User: The target is an AbiV family abortive infection protein from Flavobacteriaceae: MEVKEKYLRAIYLTNEHSKELFNDAEFLYKNNKKERAYTFYHFSFEEAGRLFILAKAFYNCILGEIGEKDLNYKYLEGKGYQKHIEKLKESTLKMFIIPFLKVKSAEDEKVLLDSYDQMEKDISRLNSNKNKSIYIHFEGNDFKSPKDLITNDDLEYIRSLAELQLINIENLLNNFPKIGDNLDEYKRKVLQQKKERESLESN

The starting minibinder is: SFRSKTFYEYYPDPESIEIGDKYFDIQEKFNNGEDADELFDEAFELLKKALKNPKLKPLIYFILQLLSFIYLFIVS

This is the structural model for those sequences.
């Protein structure tokens, strides 16, 4: 059908897939397969992060900022859709957070930049741990399995992140159209809300 | 909306519980259409609290996402 409808379907499919991966991780966790559970929690978190790239692309298309012909796979690759979680989170943050860093005082800007820096360090560690959860590694002059390398703290950390991300997606989707909704009507609604907001802010 | 069970299992200390409660309260209020300017200020104060406690680093990402989501309604 239309490209924007395909993107909307992909957003809901991605959300369902993220939830399925999380539930698989929960099953593995409860059955004492903790290193396997880590892998699936990470996949859920990564897939959910990919959803935000799709959501931004959809929203930009609705606003007319991107034409449907330009909303192709090359566009997605440029936004980091196929990248590892570290790059996906960096790309997602740049798309949503960086633009407003310069709106407030220098003190507030520093808080935001320090927050961004702290989180990037943690995300980099998450990507390293994902690899450790999958493969045999040579570390410390010995070969180590995922059971040796993934701590309980690492597992609980990724589990918490994956669940929080699913909650955040549900909140995002509360403001999105449903599959089959009239997207021209949705566009008018969004543009009207934006116009009303701009009217309140001018003065 | 629902609250994260795993968050409270991972962060059971009183400060983390307080921050988590505020985080989910802000999300719920935002989804119910409450004042975006006020919620942005509340979320920003929450971010400052989370920055001061290294144990709450995972929440920083989600508070930043919450801020950016609210910000779209303020400025677009």
């Amino acid at each position: 059908m239309e490209v924007k409808e395909k993107y909307l379907r992909a957003i809901y499919l991605t959300n369902e897939h993220s939830k399925e991966l999380f539930n698989d991780a929960e099953f593995l966790y409860k059955n004492n397969k903790k290193e396997r559970a880590y892998t699936f929690y990470h996949f859920s978190f990564e897939e959910a992060g990919r959803l935000f790239i799709l959501a931004k692309a959809f929203y930009n298309c609705i606003l007319g900022e991107i034409g449907e012909k330009d909303l192709n796979y090359k566009y997605l690759e440029g936004k980091g859709y196929q990248k590892h979680i570290e790059k996906l989170k960096e790309s997602t943050l740049k798309m949503f957070i960086i633009p407003f860093l310069k709106v407030k005082s220098a003190e507030d800007e520093k808080v935001l930049l320090d927050s961004y820096d702290q989180m990037e360090k943690d995300i980099s560690r998450l990507n390293s741990n994902k690899n450790k959860s999958i493969y045999i590694h040579f570390e410390g002059n010995d070969f180590k399995s995922p059971k040796d390398l993934i701590t309980n703290d690492d597992l609980e950390y990724i589990r918490s992140l994956a669940e929080l991300q699913l909650i955040n997606i549900e909140n995002l989707l509360n403001n999105f159209p449903k599959i089959g909704d009239n997207l021209d009507e949705y566009k008018r609604k969004v543009l009207q809300q934006k116009k009303e907001r701009e009217s309140l802010e001018s003065n | 909306s629902f609250r994260s069970k795993t968050f409270y299992e991972y962060y059971p200390d009183p400060e983390s519980i307080e921050i988590g409660d505020k985080y989910f309260d802000i999300q719920e209020k935002f989804n119910n259409g409450e004042d975006a300017d006020e919620l942005f200020d509340e979320a920003f104060e929450l971010l400052k609290k989370a920055l001061k406690n290294p144990k709450l680093k995972p929440l920083i990402y989600f508070i930043l996402q919450l801020l950016s989501f609210i910000y779209l309604f303020i400025v677009s």

Where does it sit?

Reply: On a mostly helical surface. Binder helix 1 meets the target's Asp153, Arg159 and Glu163, helix 2 its Leu164 and Asn171, and helix 3 the area around its Val111. Helix 4 lies against hydrophobic target residues such as Phe52, Met119 and Leu161. All structures and outcomes here are model predictions, untested by experiment.

User: The first step is F40W with F44M. In binder helix 3, Phe40 touches target Phe100 and Lys104, and Phe44 touches Asp108, Val111 and Leu112.

Reply: The pair is predicted to improve binding and becomes the current lead. Trp40 moves to target Leu112, while Met44 keeps the same partners. Flexible methionine may fit that patch better, though either change could be responsible.

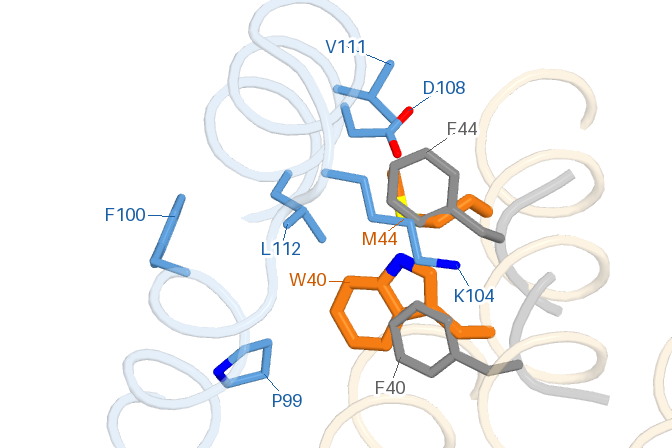
F44M and F40W near target Phe100, Val111 and Leu112, with old side chains gray, new ones orange and target residues blue. In every panel, a dashed line is a polar contact in that particular model; the text counts only contacts that most of the models share.

User: What about Y10H and M44N? Tyr10, in helix 1, hydrogen-bonds to target Asp153 and touches Glu156; Met44 covers Val111 and Leu112.

Reply: A large predicted loss. The binder shifts, His10 retains only Glu156, and Asn44 finds no stable partner. Short, polar asparagine probably suits the hydrophobic patch poorly, and the lost hydrogen bonding may add to the cost.

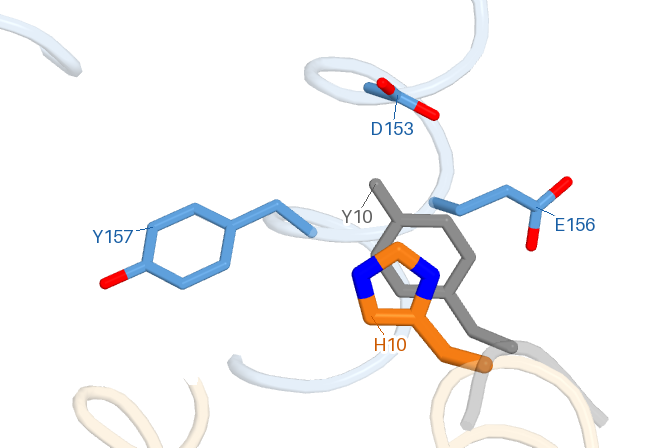
Y10H with target Asp153, Glu156 and Tyr157.

User: And L47Q with F62V? Leu47 rests on target Val111 and Ser115; Phe62, in helix 4, on Leu161, Leu164 and Gln165.

Reply: This is computed to be favorable, and both carry forward. Gln47 keeps its partners and hydrogen-bonds to Ser115. Val62 touches Leu164 and makes a backbone hydrogen bond to Asn168. The smaller side chain may let helix 4 settle closer.

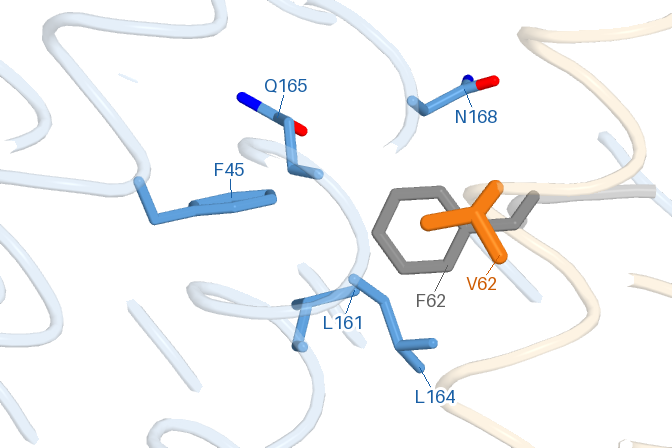
F62V with target Leu161, Leu164 and Asn168.

User: Next are K57I and S68K in helix 4. Lys57 contacts target Asp122 and Tyr157, and Ser68 contacts Phe96.

Reply: They are predicted to impair binding severely. The binder moves, Ile57 meets Gln118, and Lys68 has no lasting contact. A long, charged side chain probably fits badly beside Phe96.

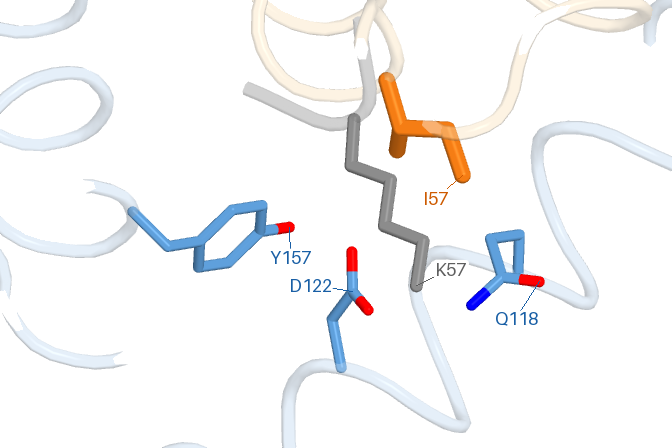
K57I with target Gln118, Asp122 and Tyr157.

User: How do E9L and F30K fare? Glu9 forms a salt bridge with target Arg159; Phe30, in helix 2, grazes Asn175.

Reply: They are computed to be unfavorable. Leu9 loses touch with the target, and Lys30 only brushes Asn171 and Asn175. The missing charge pair is a likely cause.

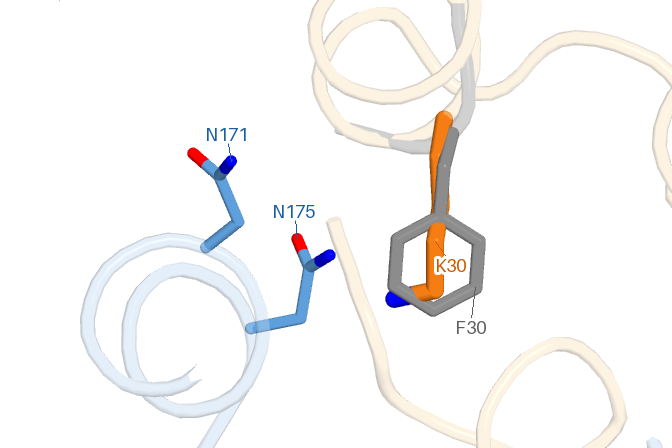
F30K with target Asn171 and Asn175.

User: Consider Y61D and F73Q. Tyr61 sits among target Phe45, Met119, Ile123 and Leu161 and hydrogen-bonds to Gln165. Phe73 lies against Tyr59, Leu172 and Phe176.

Reply: The pair is predicted to be strongly deleterious. Asp61 hydrogen-bonds to Tyr157 but puts negative charge among hydrophobic residues and near Asp122, which is probably costly. Gln73 makes only a backbone hydrogen bond to Arg197.

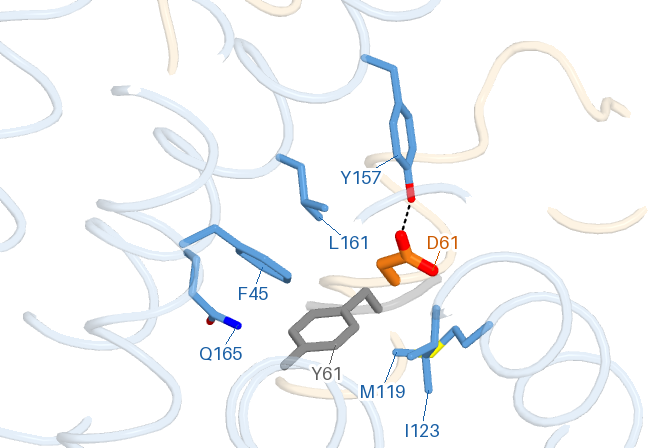
Y61D with target Phe45, Met119, Ile123 and Leu161.

User: What of L66H with F73N? Leu66 hardly reaches target Asn168, while Phe73 has Tyr59, Leu172 and Phe176 around it.

Reply: These are predicted to be neutral, so the current lead stays. His66 remains marginal, and Asn73 just skims Arg197. The ring at 73 appears dispensable, which points to Y61D as the previous step's main problem.

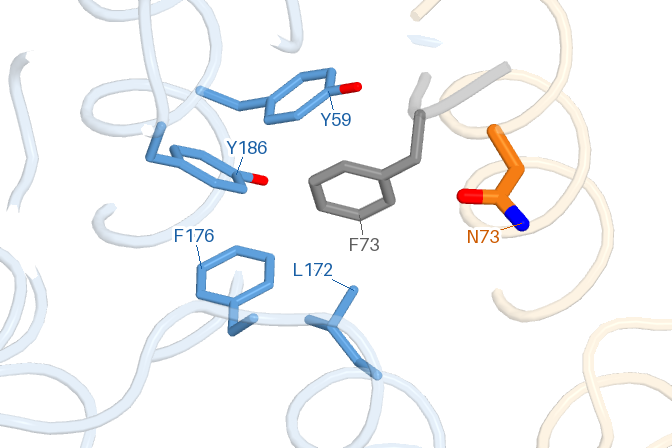
F73N with target Tyr59, Leu172 and Phe176.

User: And S4Q with E9L? Ser4, in the opening loop, hydrogen-bonds to target Glu163 and touches Leu164; Glu9 pairs with Arg159.

Reply: The predicted loss is large, and the binder has no reliable placement from which to read contacts. E9L does less harm alongside F30K, so a longer residue at 4 may compound the missing salt bridge.

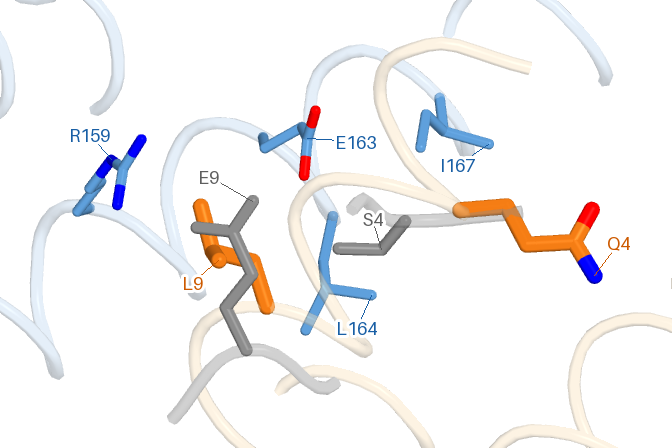
S4Q and E9L overlaid on the earlier design's pose, with target Arg159 and Glu163.

User: Take L51R and V62F. Leu51, in helix 3, touches target Val111 and Asp114; Val62 meets Leu164 and Asn168.

Reply: Together they are predicted to impair binding. Arg51 gains a salt bridge with Asp114 and Phe62 regains Leu161 and Gln165, but binder Tyr61 loses target Phe45. Bulk at 62 may displace its neighbor.

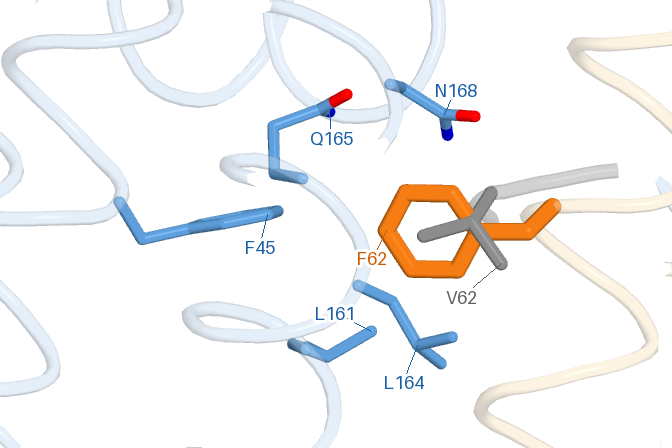
V62F with target Phe45, Leu161, Leu164 and Gln165.

User: What about L51A and Y71L? Leu51 lies on target Val111 and Asp114, and Tyr71, in helix 4, on Phe100.

Reply: That combination is computed to be unfavorable. Ala51 scarcely reaches Val111, and Leu71 turns to Pro99 and Lys102. Both smaller side chains plausibly cover less hydrophobic surface.

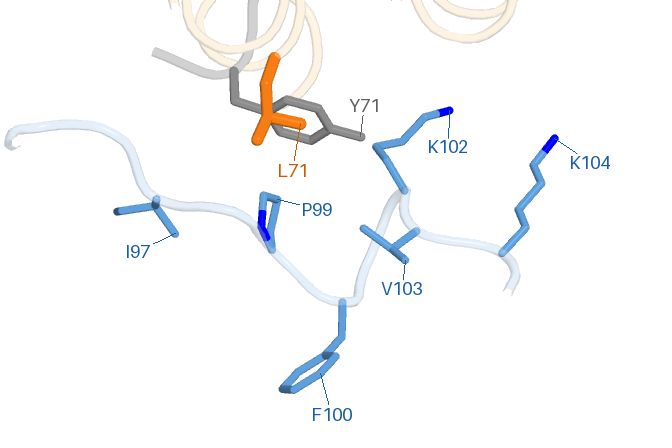
Y71L with target Pro99, Phe100 and Lys102.

User: Now Y23S and F30N, in helix 2. Tyr23 hydrogen-bonds to target Asn168, and Phe30 brushes Asn175.

Reply: They are computed to be highly unfavorable. Neither new residue holds a contact, and binder Phe24 loses target Ile167. The rings may help support this helix against the target.

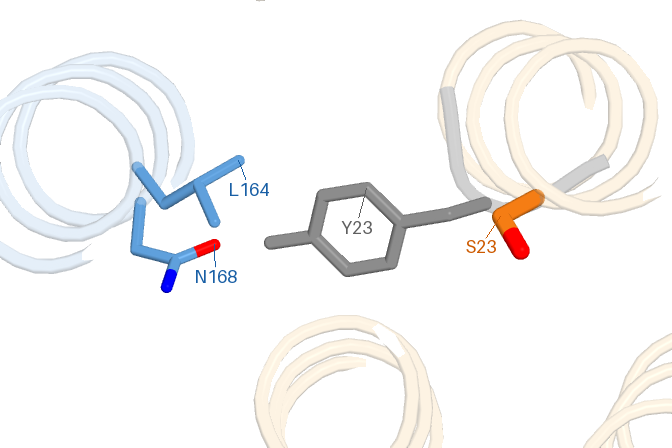
Y23S with target Leu164 and Asn168.

User: How about E9Y and S76Y? Glu9 pairs with target Arg159; the terminal Ser76 lightly touches Tyr59, Leu63 and Lys194.

Reply: A large predicted loss. Tyr76 settles against Tyr59 and Ile98, but Tyr9 has no consistent partner. Again, Arg159 seems to need an acid opposite it.

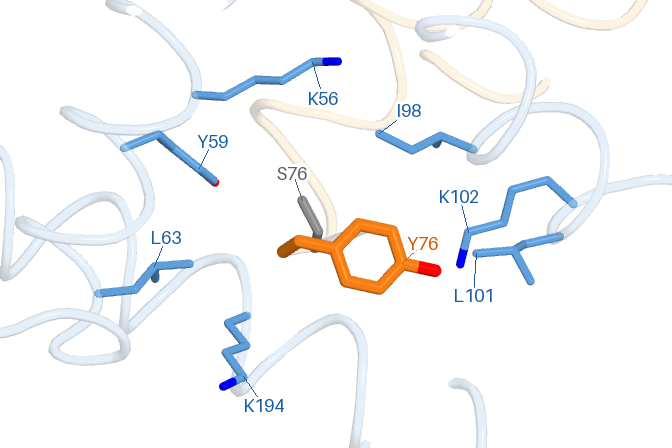
S76Y with target Tyr59, Ile98 and Lys194.

User: And S4F with N31T? Ser4 hydrogen-bonds to target Glu163; Asn31, in helix 2, contacts Asn171.

Reply: This step is predicted to be deleterious. Phe4 lies on Leu164 and Ile167, while Thr31 hydrogen-bonds to Asn171 and touches Asn174. These contacts apparently cannot replace serine's bond to Glu163.

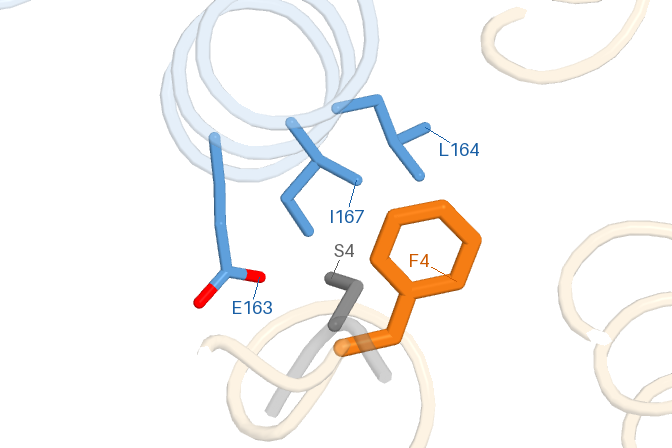
S4F with target Glu163, Leu164 and Ile167.

User: Next come Y23F and F69I. Tyr23 hydrogen-bonds to target Asn168; Phe69, in helix 4, contacts Phe52, Asn168 and Leu172.

Reply: A predicted gain, making this the current lead. Phe23 only grazes Leu164 and Asn168, and Ile69 keeps the same partners. The contacts leave the gain largely unexplained, but the ring at 23 seems to matter more than the hydroxyl.

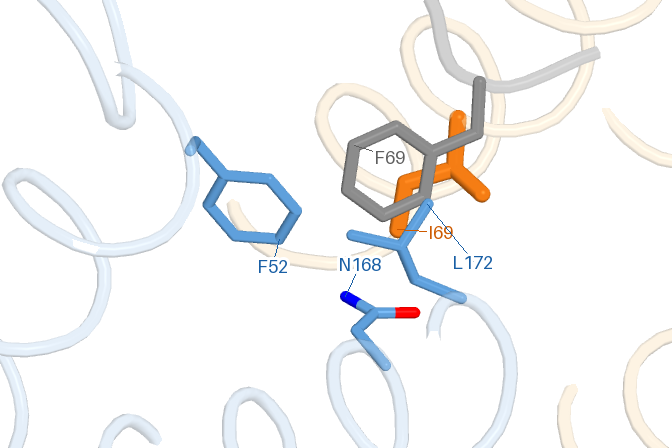
F69I with target Phe52, Asn168 and Leu172.

User: What about T6S and K57P? Thr6, in helix 1, touches target Arg159 and hydrogen-bonds to Glu163; Lys57 touches Tyr157.

Reply: The pair is predicted to be neutral and is not kept. Ser6 preserves the bonding to Glu163, probably because it retains a hydroxyl. Pro57 hardly meets Tyr157, suggesting that lysine is dispensable and S68K drove the earlier loss.

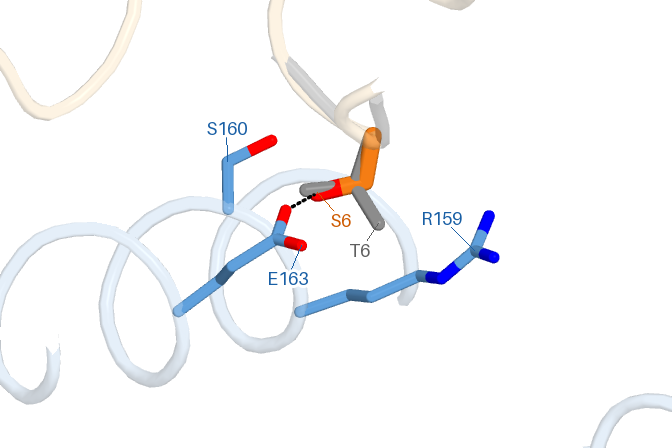
T6S with target Arg159, Ser160 and Glu163.

User: And Q27M with L51Y? Gln27, in helix 2, hydrogen-bonds to target Asn168 and Asn171; Leu51 touches Val111 and Asp114.

Reply: They are predicted to impair binding. Met27 rests on Ile167 and Asn171, and Tyr51 adds a backbone hydrogen bond to Gln118. Losing glutamine's hydrogen bonds may explain it, although every replacement of Leu51 accompanies a predicted loss.

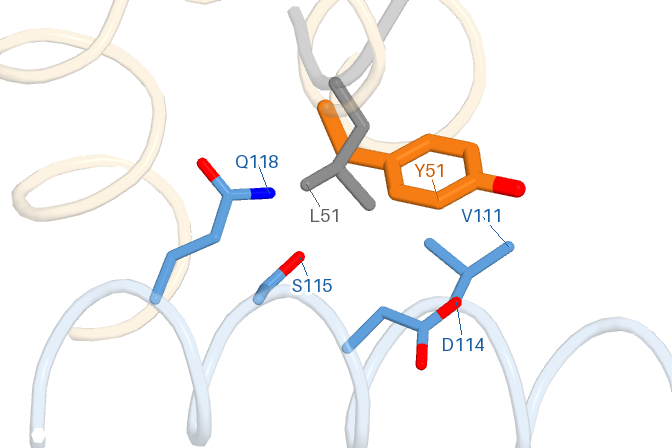
L51Y with target Val111, Asp114 and Gln118.

User: Which design is best overall?

Reply: The one carrying Y23F, F40W, F44M, L47Q, F62V and F69I, a large predicted gain over the start, with a confidently modelled interface: SFRSKTFYEYYPDPESIEIGDKFFDIQEKFNNGEDADELWDEAMELQKKALKNPKLKPLIYVILQLLSIIYLFIVS

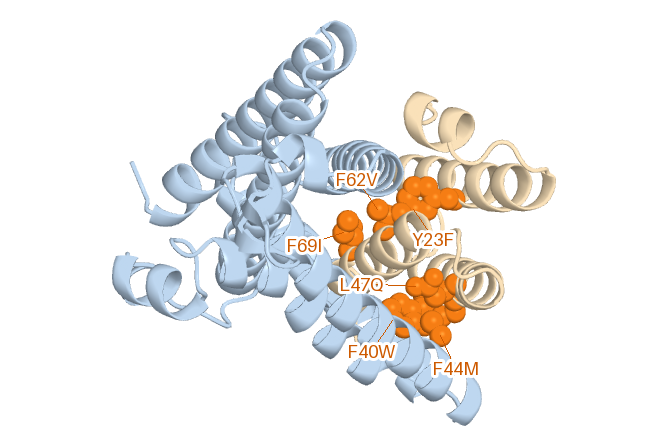
The final complex, with the target pale blue, the binder pale orange and side chains that differ from the start as orange spheres.

User: So what does this target want?

Reply: Because changes come in pairs, individual roles are inferred. In binder helix 4, the predictions favor aromatic Tyr61 against target Phe45, Met119 and Leu161, with compact hydrophobic residues at 62 and 69. In helix 3, they favor Met44 and Leu51 over target Val111, Trp40 nearby, and Gln47 bonding to target Ser115.

Among polar contacts, they favor small hydroxyl residues at 4 and 6 for target Glu163, an acid at 9 for Arg159, Tyr10 for Asp153, and Gln27 for Asn168 and Asn171. Rings at 23 and 30 seem worth keeping, while 57, 66 and 73 look more tolerant. The predictions disfavor charge at 61 or 68, a short polar residue at 44, bulk at 4 or 62, and giving up the salt bridge at 9.